The target is Mod(Mdg4)-h53.6, a protein from mosquitoes of the Culex pipiens complex, and the sequence used here may represent a single domain. The site is a set of strands and adjoining loops bearing aromatic, polar and charged side chains.

Target sequence: MWYERELQFIENRRGGFSLKYRGYLFTTERRYNNTVNWVCNKNSNSKLRCPARCVTQGNRMIKFGKRRHNHGAVYGVVAKLPVEK

The binder is an antibody Fv, which starts as: VH: DVQLQESGPSLVKPSQTLSLTCSVTGDSIKFKAWSWIRKFPGNRLEYMGYVLFSYNKHYNPSLKSRISITRDTSKNQYYLDLNSVTTEDTATYYCANNNLDYWGQGTLVTVSA VL: DIVLTQSPATLSVTPGNSVSLSCRASQSVGNFFHWYQQKSHESPRLLIKAASTRMSGIPSRFSGSGSGTDFTLSINSVETEDFGMYFCQQSISQNLTFGGGTKLEIK

Co-folded model of the target and the binder:
């Protein structure tokens, strides 16, 4: 369920942060004391409404939601994300 | 490949602040977390904590009130400050990446009057 | 804190023989568990990640096994360059902890 991964985080122009993982970008949906719930940045795209979500704990632990990305990766050299089964 | 190098004083007096710098080459520190670890005489390793950005950092609870880990992404450096040191803080200090698979060479810091 | 207990504290071995090093966790760490080697005057080197995955460049005579609370590092046919300290480490918690180490020395 939980995976240990090397996670990368990108500062947005507004001072918020995105999670970058294997060619997908996620924006913060909700923060808790030790965890962050993320949703794909294409969730706000009115045509895509990508439902993919994940949760991170600290800087290295990630748990993937059951719904898949409905689009391809956006950053060329990064491998595709696993899907929680 | 990533290289890390610790720098700072080798001798610090009790009650002072121990301040170390880790210089990172071969990768940007901007997008990942970076760690400090120390090894005491007698071969005990202690994870001190990591820094990524202001709300994504961790400090070992045993050091919580004394430790600060900060970074300067423009210099690609990150820092350890340990306040109110005692002789029990004498150790070899290492910086390392998040996965702990790249380590600096280590720097011995002796706390002595 | 998750305490990692390594045994034995010291292990004397004649080169060519095989050894096993033990690490026991005070609570389950799953496979968020790693082995390091540290030779004199060197920094720690990650040998095995995720209990059993050998890092690139680590000789095949090193292998890791176990899950949960009981872990073993095996070294088949110990070579002279293998002598030094071995540490286990858990990463299931943000407060990473290391075992006390096993010194592997020539018999």
């Amino acid at each position: 369920m939980w995976y240990e991964r090397e996670l990368q985080f990108i500062e947005n122009r507004r001072g918020g942060f995105s999670l970058k993982y294997r060619g997908y970008l996620f924006t913060t949906e909700r923060r808790y004391n030790n965890t962050v719930n993320w949703v794909c940045n294409k969730n706000s795209n009115s045509k895509l409404r990508c439902p993919a979500r994940c949760v991170t704990q600290g800087n290295r632990m990630i748990k993937f939601g059951k719904r898949r990305h409905n689009h391809g990766a956006v950053y060329g050299v990064v491998a595709k994300l696993p899907v929680e089964k | 490949d990533v290289q890390l190098q610790e720098s700072g004083p080798s001798l610090v007096k009790p009650s002072q602040t121990l301040s170390l710098t880790c210089s990172v080459t071969g990768d940007s520190i901007k997008f990942k977390a970076w760690s400090w670890i120390r090894k005491f005489p007698g071969n005990r390793l202690e994870y001190m904590g990591y820094v990524l950005f202001s709300y994504n950092k961790h400090y070992n609870p045993s050091l919580k009130s004394r430790i600060s880990i900060t970074r300067d992404t423009s210099k690609n450096q990150y820092y350890l400050d340990l306040n109110s040191v005692t002789t029990e803080d004498t150790a070899t200090y290492y910086c390392a990446n998040n996965n702990l698979d790249y380590w600096g060479q280590g720097t011995l810091v002796t706390v002595s009057a | 804190d998750i305490v990692l207990t390594q045994s034995p504290a010291t292990l004397s071995v004649t080169p060519g023989n095989s050894v096993s090093l033990s690490c026991r966790a005070s609570q389950s760490v799953g496979n968020f568990f790693h082995w390091y080697q540290q030779k004199s005057h060197e920094s720690p080197r990650l040998l095995i990640k995720a209990a059993s995955t050998r890092m690139s460049g680590i000789p095949s005579r090193f292998s890791g096994s176990g899950s949960g609370t009981d872990f073993t590092l095996s070294i088949n046919s110990v070579e002279t360059e293998d002598f030094g300290m071995y540490f286990c480490q858990q990463s299931i918690s943000q407060n990473l902890t290391f075992g006390g180490g096993t010194k592997l020395e020539i018999k």

All structures here are computed, and every statement about binding is a prediction drawn from a modelled interface, with nothing measured. Binder residues are marked heavy or light, and numbering runs sequentially along each chain. Each mutant is made from and compared with the parent, the best design so far.

At the start, heavy CDR-H1 lies along target Glu6, Gln8, Phe9 and Ile10, while CDR-H2 meets target Phe9, Phe17, Arg31 and Asn59. CDR-H3 hydrogen-bonds to target Asn59 and Arg60, and the light chain reaches target Tyr3, Glu4, Gly58 and Met61.

Problem: How does the mutant heavy Tyr55Glu/light His34Asn compare with the starting design?

Solution: It is a poorer predicted binder. Heavy Tyr55 rests against target Phe17 and hydrogen-bonds to target Arg31, whereas glutamate only grazes Phe17 and does not pair with the arginine. Light Asn34 also gives up the histidine's faint contact with target Glu4. The lost ring is a plausible cause, though the two substitutions are not separated.

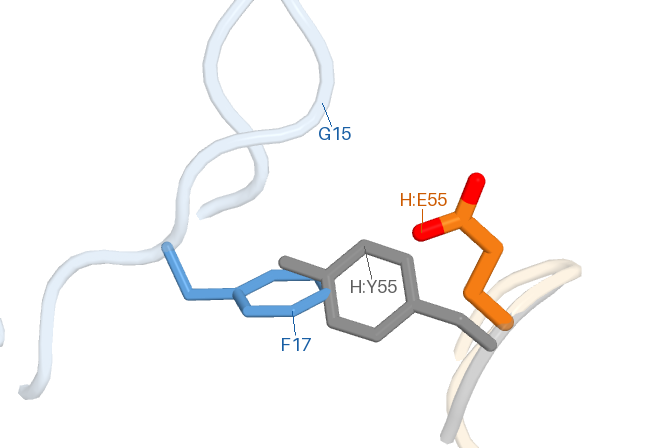
Heavy Tyr55Glu near target Gly15 and Phe17, with the old binder laid onto the new pose, the old side chain gray, the new one orange and target residues blue. Throughout, dashed lines are the polar contacts of just the one model drawn; the text counts only contacts that most of the models share.

Problem: What does heavy Leu52Phe do?

Solution: The mutant comes out far behind in the prediction. Heavy Leu52 sits against target Phe9, and with phenylalanine in its place the binder cannot be positioned reliably. The larger, rigid ring may not fit the space that leucine fills.

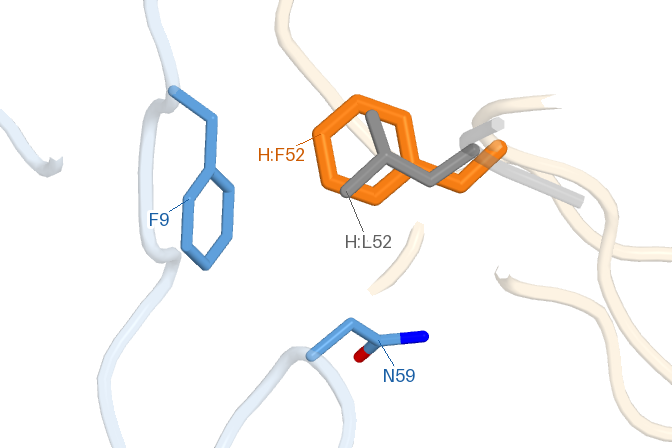
Heavy Leu52Phe beside target Phe9 and Asn59.

Problem: How does heavy Leu52Thr fare?

Solution: It is expected to reduce affinity sharply. No dependable pose emerges, but the shorter, more polar threonine probably covers target Phe9 poorly. Together with the phenylalanine result, this suggests that both size and hydrophobicity matter here.

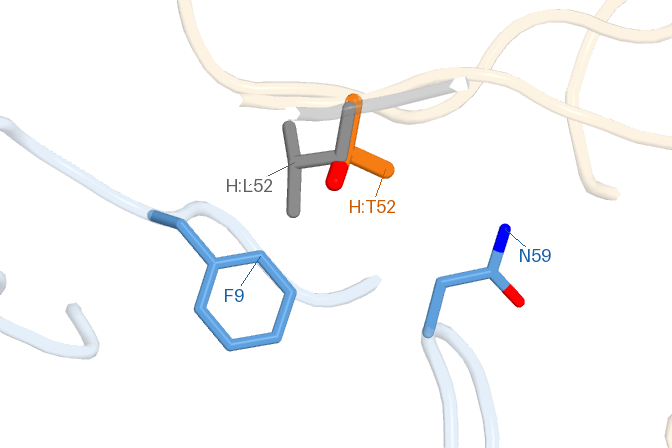
Heavy Leu52Thr beside target Phe9 and Asn59.

Problem: What follows from heavy Tyr50Leu?

Solution: By the model, this mutant is much less likely to bind. Heavy Tyr50 in CDR-H2 lies against target Asn59, while the leucine version has no trustworthy placement. A long, flat ring may support that loop residue in a way that a shorter, branched side chain cannot.

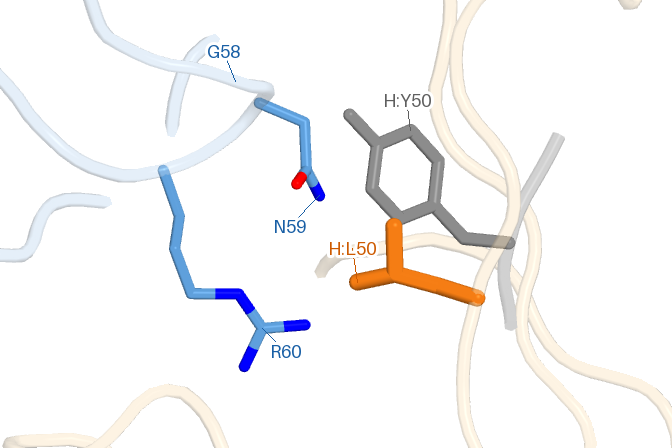
Heavy Tyr50Leu with target Gly58, Asn59 and Arg60.

Problem: What is the effect of heavy Asn98Asp/light Gln94Asn?

Solution: The pair is predicted to destabilize the complex severely. In the parent, heavy Asn98 hydrogen-bonds to target Asn59 and Arg60, and light Gln94 to the backbone of target Gly58. Aspartate lacks the amide's hydrogen-bond donor, and asparagine has less reach than glutamine. Either could matter, and the mutant's pose is too uncertain to tell.

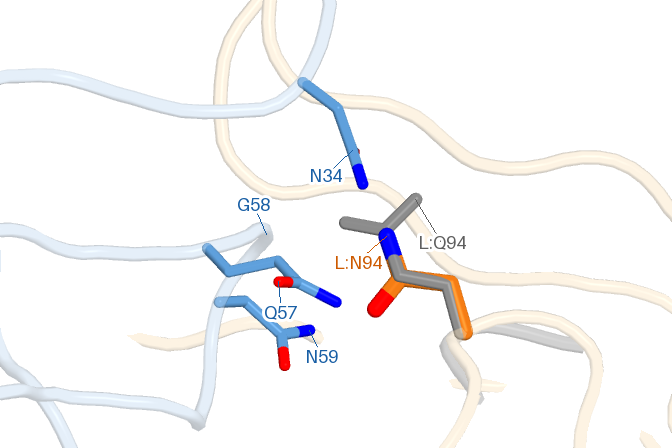
Light Gln94Asn, laid onto the parent's pose, near target Asn34, Gln57, Gly58 and Asn59.

Problem: Where does heavy Asn56Gly/light Gln94Glu stand?

Solution: It comes out about level in the prediction, and the parent stays. Glycine removes only the marginal contacts of heavy Asn56 with target Phe9, Gly58 and Asn59. Light Glu94 still lies against target Gly58, with its hydrogen bond moving to the backbone of target Asn59. Heavy Tyr55 also loses target Arg31, suggesting that this contact is dispensable.

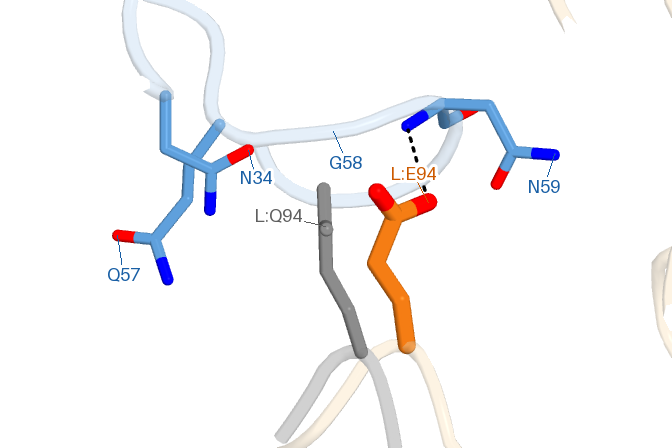
Light Gln94Glu near target Asn34, Gln57, Gly58 and Asn59.

Problem: What happens with heavy Ser54Lys/heavy Asn98Asp?

Solution: The result is a far poorer predicted binder. Heavy Ser54 has no stable target contact to lose, whereas heavy Asn98 bonds to target Asn59 and Arg60. Neither mutant carrying Asp98 can be placed reliably, which casts suspicion on the aspartate despite the nearby positive charge, although it is never tested alone.

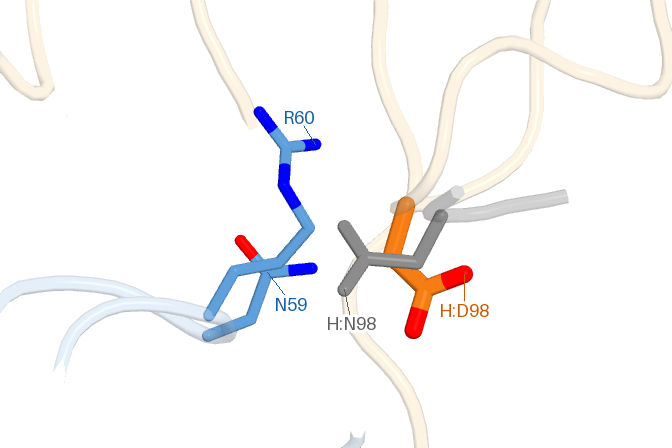
Heavy Asn98Asp beside target Asn59 and Arg60.

Problem: How does heavy Lys32Ala/light His34Asn turn out?

Solution: It falls far behind the parent in the prediction. Heavy Lys32 runs along target Glu6 and Gln8 and forms a salt bridge with Glu6, which alanine cannot do. That loss probably outweighs the slight contact of light His34 with target Glu4, but the pose is unresolved and both substitutions may contribute.

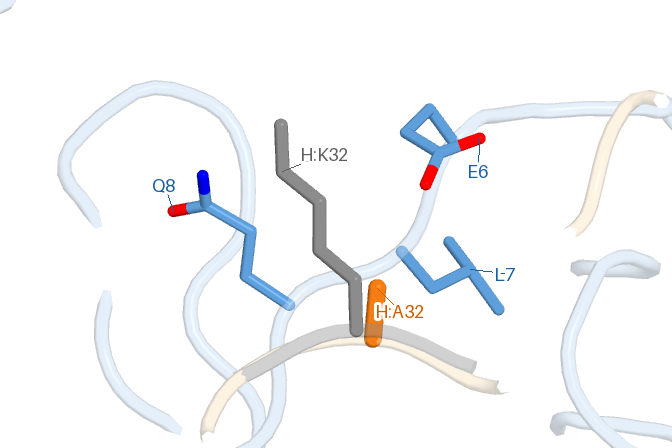
Heavy Lys32Ala with target Glu6, Leu7 and Gln8.

Problem: What comes of heavy Phe31Arg/heavy Tyr50Leu?

Solution: The substitutions are expected to reduce affinity greatly. In the parent, heavy Phe31 touches target Ile10 and pairs backbone to backbone with target Phe9, while heavy Tyr50 meets target Asn59. The mutant yields no credible pose. Since heavy Tyr50Leu does the same alone, little can be learned about the arginine.

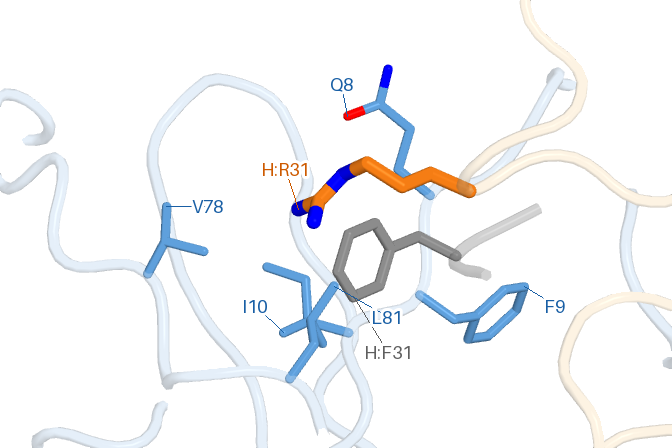
Heavy Phe31Arg near target Gln8, Phe9 and Ile10.

Problem: What does heavy Asn99Leu do?

Solution: It is predicted to stabilize the complex, and the mutant becomes the parent. Heavy Asn99 in CDR-H3 only brushes target Glu6 and Arg60, but leucine nestles against target Glu4, Arg5, Glu6 and Arg60. These charged residues have hydrocarbon stems, which likely suit a nonpolar neighbour. Elsewhere, heavy Phe53 and Tyr55 gain contact with target Glu11, and Tyr55 lets go of target Arg31.

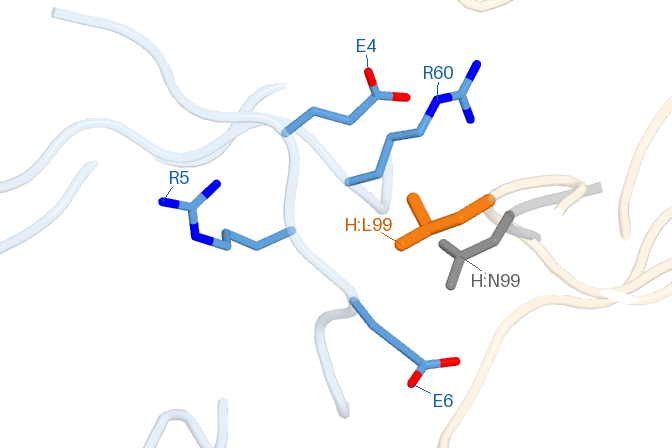
Heavy Asn99Leu among target Glu4, Arg5, Glu6 and Arg60.

Problem: How does heavy Phe31Thr/heavy Asn98Ser fare?

Solution: It is more likely to bind, by the model, and both substitutions are carried forward. Heavy Thr31 gives up target Ile10 but keeps the backbone bond with target Phe9 and adds a hydrogen bond to target Gln8. Heavy Ser98 still bonds to target Asn59, while target Arg60 now bonds to the backbones of light Ser91 and Ser93. The smaller serine may make room for this arrangement, though neither substitution can be credited alone.

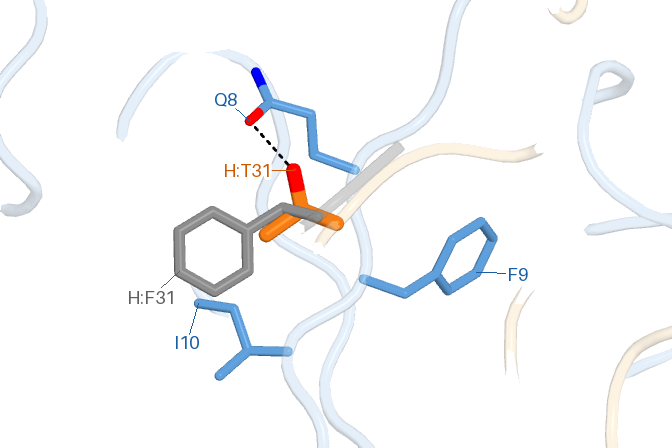
Heavy Phe31Thr near target Gln8, Phe9 and Ile10.

Problem: What is the effect of heavy Ser98Tyr/light Ile92Leu?

Solution: This mutant is a much poorer predicted binder. Heavy Tyr98 presses against target Asn59 and Arg60 and bonds to Arg60 through its backbone, but serine's bond to Asn59 is gone. Target Arg60 gains contact with light Leu96 while losing its bonds to the light backbone. Light residue 92 stays peripheral, near target Gln57, so the bulky tyrosine is the likelier cause.

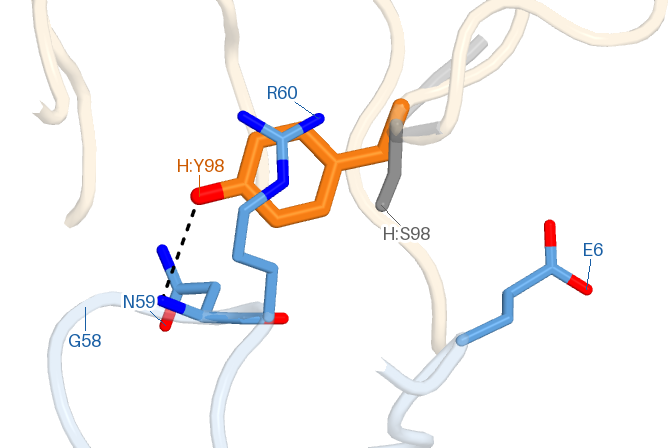
Heavy Ser98Tyr with target Glu6, Gly58, Asn59 and Arg60.

Problem: What happens with heavy Ser98Phe/light Phe32Tyr?

Solution: The model makes binding far less likely. Phenylalanine cannot reproduce the hydrogen bond from heavy Ser98 to target Asn59, and light Tyr32 adds a hydroxyl to a ring that meets target Trp2, Glu4 and Met61 in the parent. With no reliable pose, crowding at heavy 98 is only an inference, though it agrees with the previous mutant.

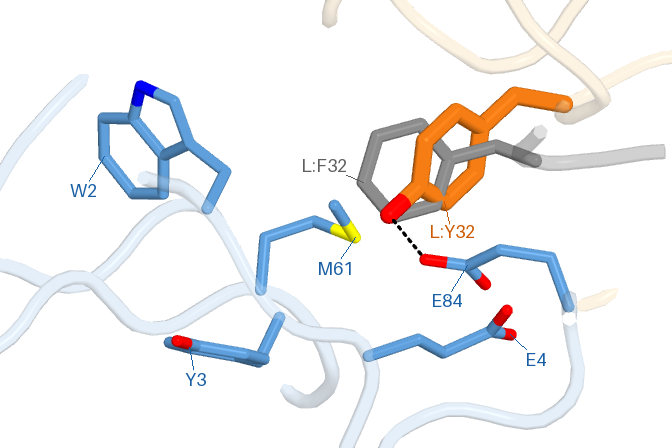
Light Phe32Tyr near target Trp2, Tyr3, Glu4 and Met61.

Problem: Where does heavy Tyr50Thr/heavy Asn97Ser stand?

Solution: It comes out behind in the prediction. Heavy Thr50 scarcely reaches target Asn59, and heavy Ser97 loses a faint contact with target Glu6. New contact between heavy Ser98 and target Arg60 does not make up the difference. As with leucine at heavy 50, the missing ring is the probable reason.

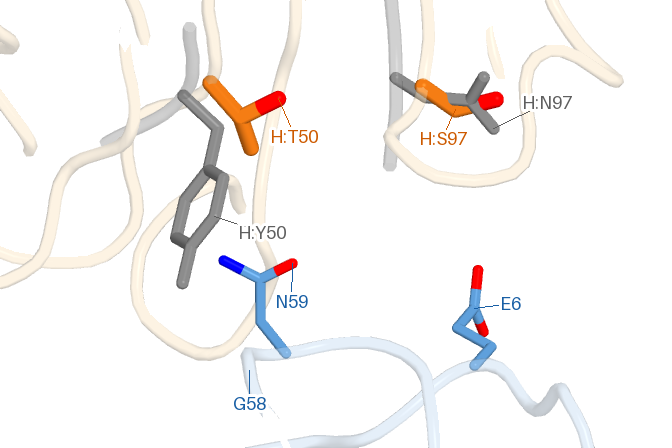
Heavy Tyr50Thr/heavy Asn97Ser with target Glu6, Gly58 and Asn59.

Problem: What follows from heavy Asn56Phe/light Phe33Leu?

Solution: The pair is expected to enhance affinity, and both substitutions enter the parent. Where heavy Asn56 only skims the surface, phenylalanine settles against target Phe9, Phe17 and Gly58, extending the cover over the aromatic patch. Heavy Tyr55 also gains a hydrogen bond to target Glu11. Light residue 33 has no lasting target contact in either form, so the new ring offers the more direct explanation, but an indirect light-chain effect remains possible.

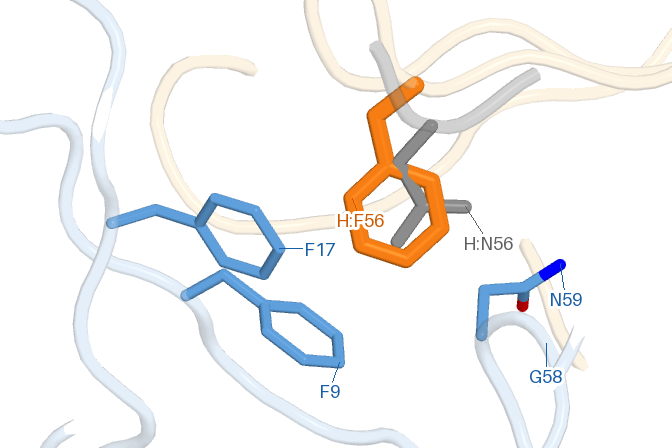
Heavy Asn56Phe with target Phe9, Phe17, Gly58 and Asn59.

Problem: How does heavy Tyr55Asn/light Ser91Gln turn out?

Solution: It is predicted to destabilize the complex strongly. Heavy Asn55 keeps none of the tyrosine's contacts with target Glu11 and Phe17. Light Gln91 still bonds to target Glu4 and now leans on Glu4 and Arg60, but loses the backbone bond to Arg60. Heavy Thr31 also parts from target Gln8, and heavy Phe53 from target Glu11, suggesting a wider disturbance.

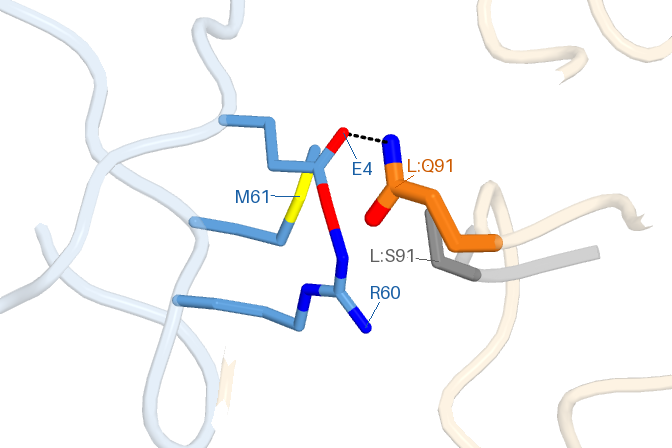
Light Ser91Gln near target Glu4, Arg60 and Met61.

Problem: What does heavy Leu99Tyr do?

Solution: It is expected to reduce affinity. Leucine fits against target Glu4, Arg5, Glu6 and Arg60, whereas tyrosine retains only Glu4. Light Ser93 loses its bond to target Arg60, although heavy Tyr55 gains one to the backbone of target Gly16. A compact aliphatic group appears to suit this spot more than either an amide or a large ring.

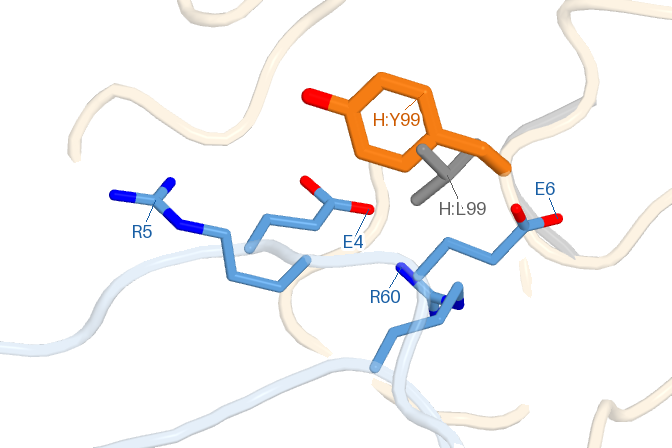
Heavy Leu99Tyr among target Glu4, Arg5, Glu6 and Arg60.

Problem: What comes of heavy Phe56Asn/light Ile92Asn?

Solution: The mutant is less likely to bind, by the model. Restoring heavy Asn56 loses target Phe17 and leaves only glancing contact with target Phe9, Gly58 and Asn59. Target Glu11 loses its contact with heavy Phe53 and its bond to heavy Tyr55, and light Gln94 no longer rests on target Gly58. Light residue 92 remains marginal, so the result supports a role for the ring at heavy 56 without isolating it.

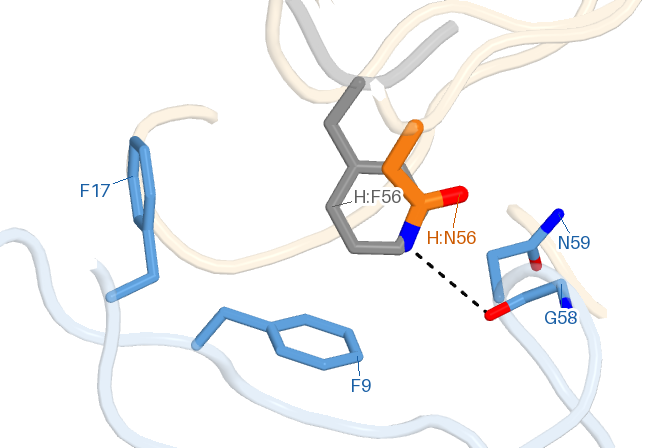
Heavy Phe56Asn with target Phe9, Phe17, Gly58 and Asn59.

The best design overall carries heavy Phe31Thr/Asn56Phe/Asn98Ser/Asn99Leu and light Phe33Leu. It is a far better predicted binder than the start, and its interface is modelled with confidence.

Final sequence: VH: DVQLQESGPSLVKPSQTLSLTCSVTGDSIKTKAWSWIRKFPGNRLEYMGYVLFSYFKHYNPSLKSRISITRDTSKNQYYLDLNSVTTEDTATYYCANSLLDYWGQGTLVTVSA VL: DIVLTQSPATLSVTPGNSVSLSCRASQSVGNFLHWYQQKSHESPRLLIKAASTRMSGIPSRFSGSGSGTDFTLSINSVETEDFGMYFCQQSISQNLTFGGGTKLEIK

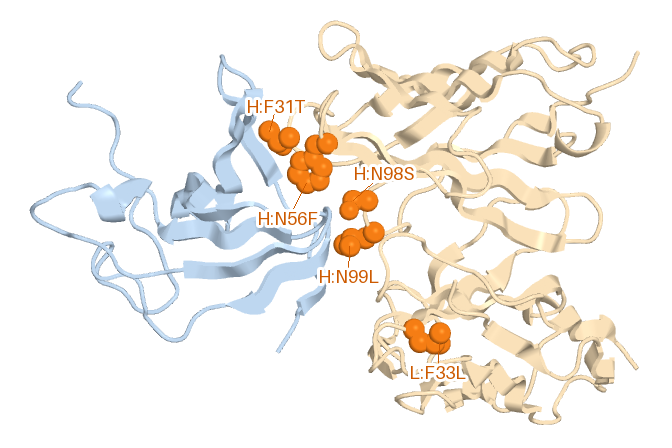
The whole final complex, with the target pale blue, the binder pale orange and side chains that differ from the start as orange spheres.

The predictions favor a binder that covers target Phe9 and Phe17 with hydrophobic side chains: leucine at heavy 52 and aromatic rings at heavy 53, 55 and 56, with Tyr55 also bonding to target Glu11. They favor tyrosine at heavy 50 against target Asn59, and leucine at heavy 99 among target Glu4, Arg5, Glu6 and Arg60. Light Phe32 adds contact with target Trp2, Glu4 and Met61.

The polar preferences rest on paired substitutions and are less certain. The favored arrangement has threonine at heavy 31 for target Gln8, lysine at heavy 32 for target Glu6, and a small hydrogen-bonding serine at heavy 98 for target Asn59. Light His34 and Ser91 bond to target Glu4, while the light CDR-L3 backbone holds target Arg60.

By the same predictions, a design should avoid aspartate or aromatic bulk at heavy 98, phenylalanine or threonine at heavy 52, tyrosine at heavy 99, loss of the charge at heavy 32, and removal of the rings at heavy 50, 55 and 56.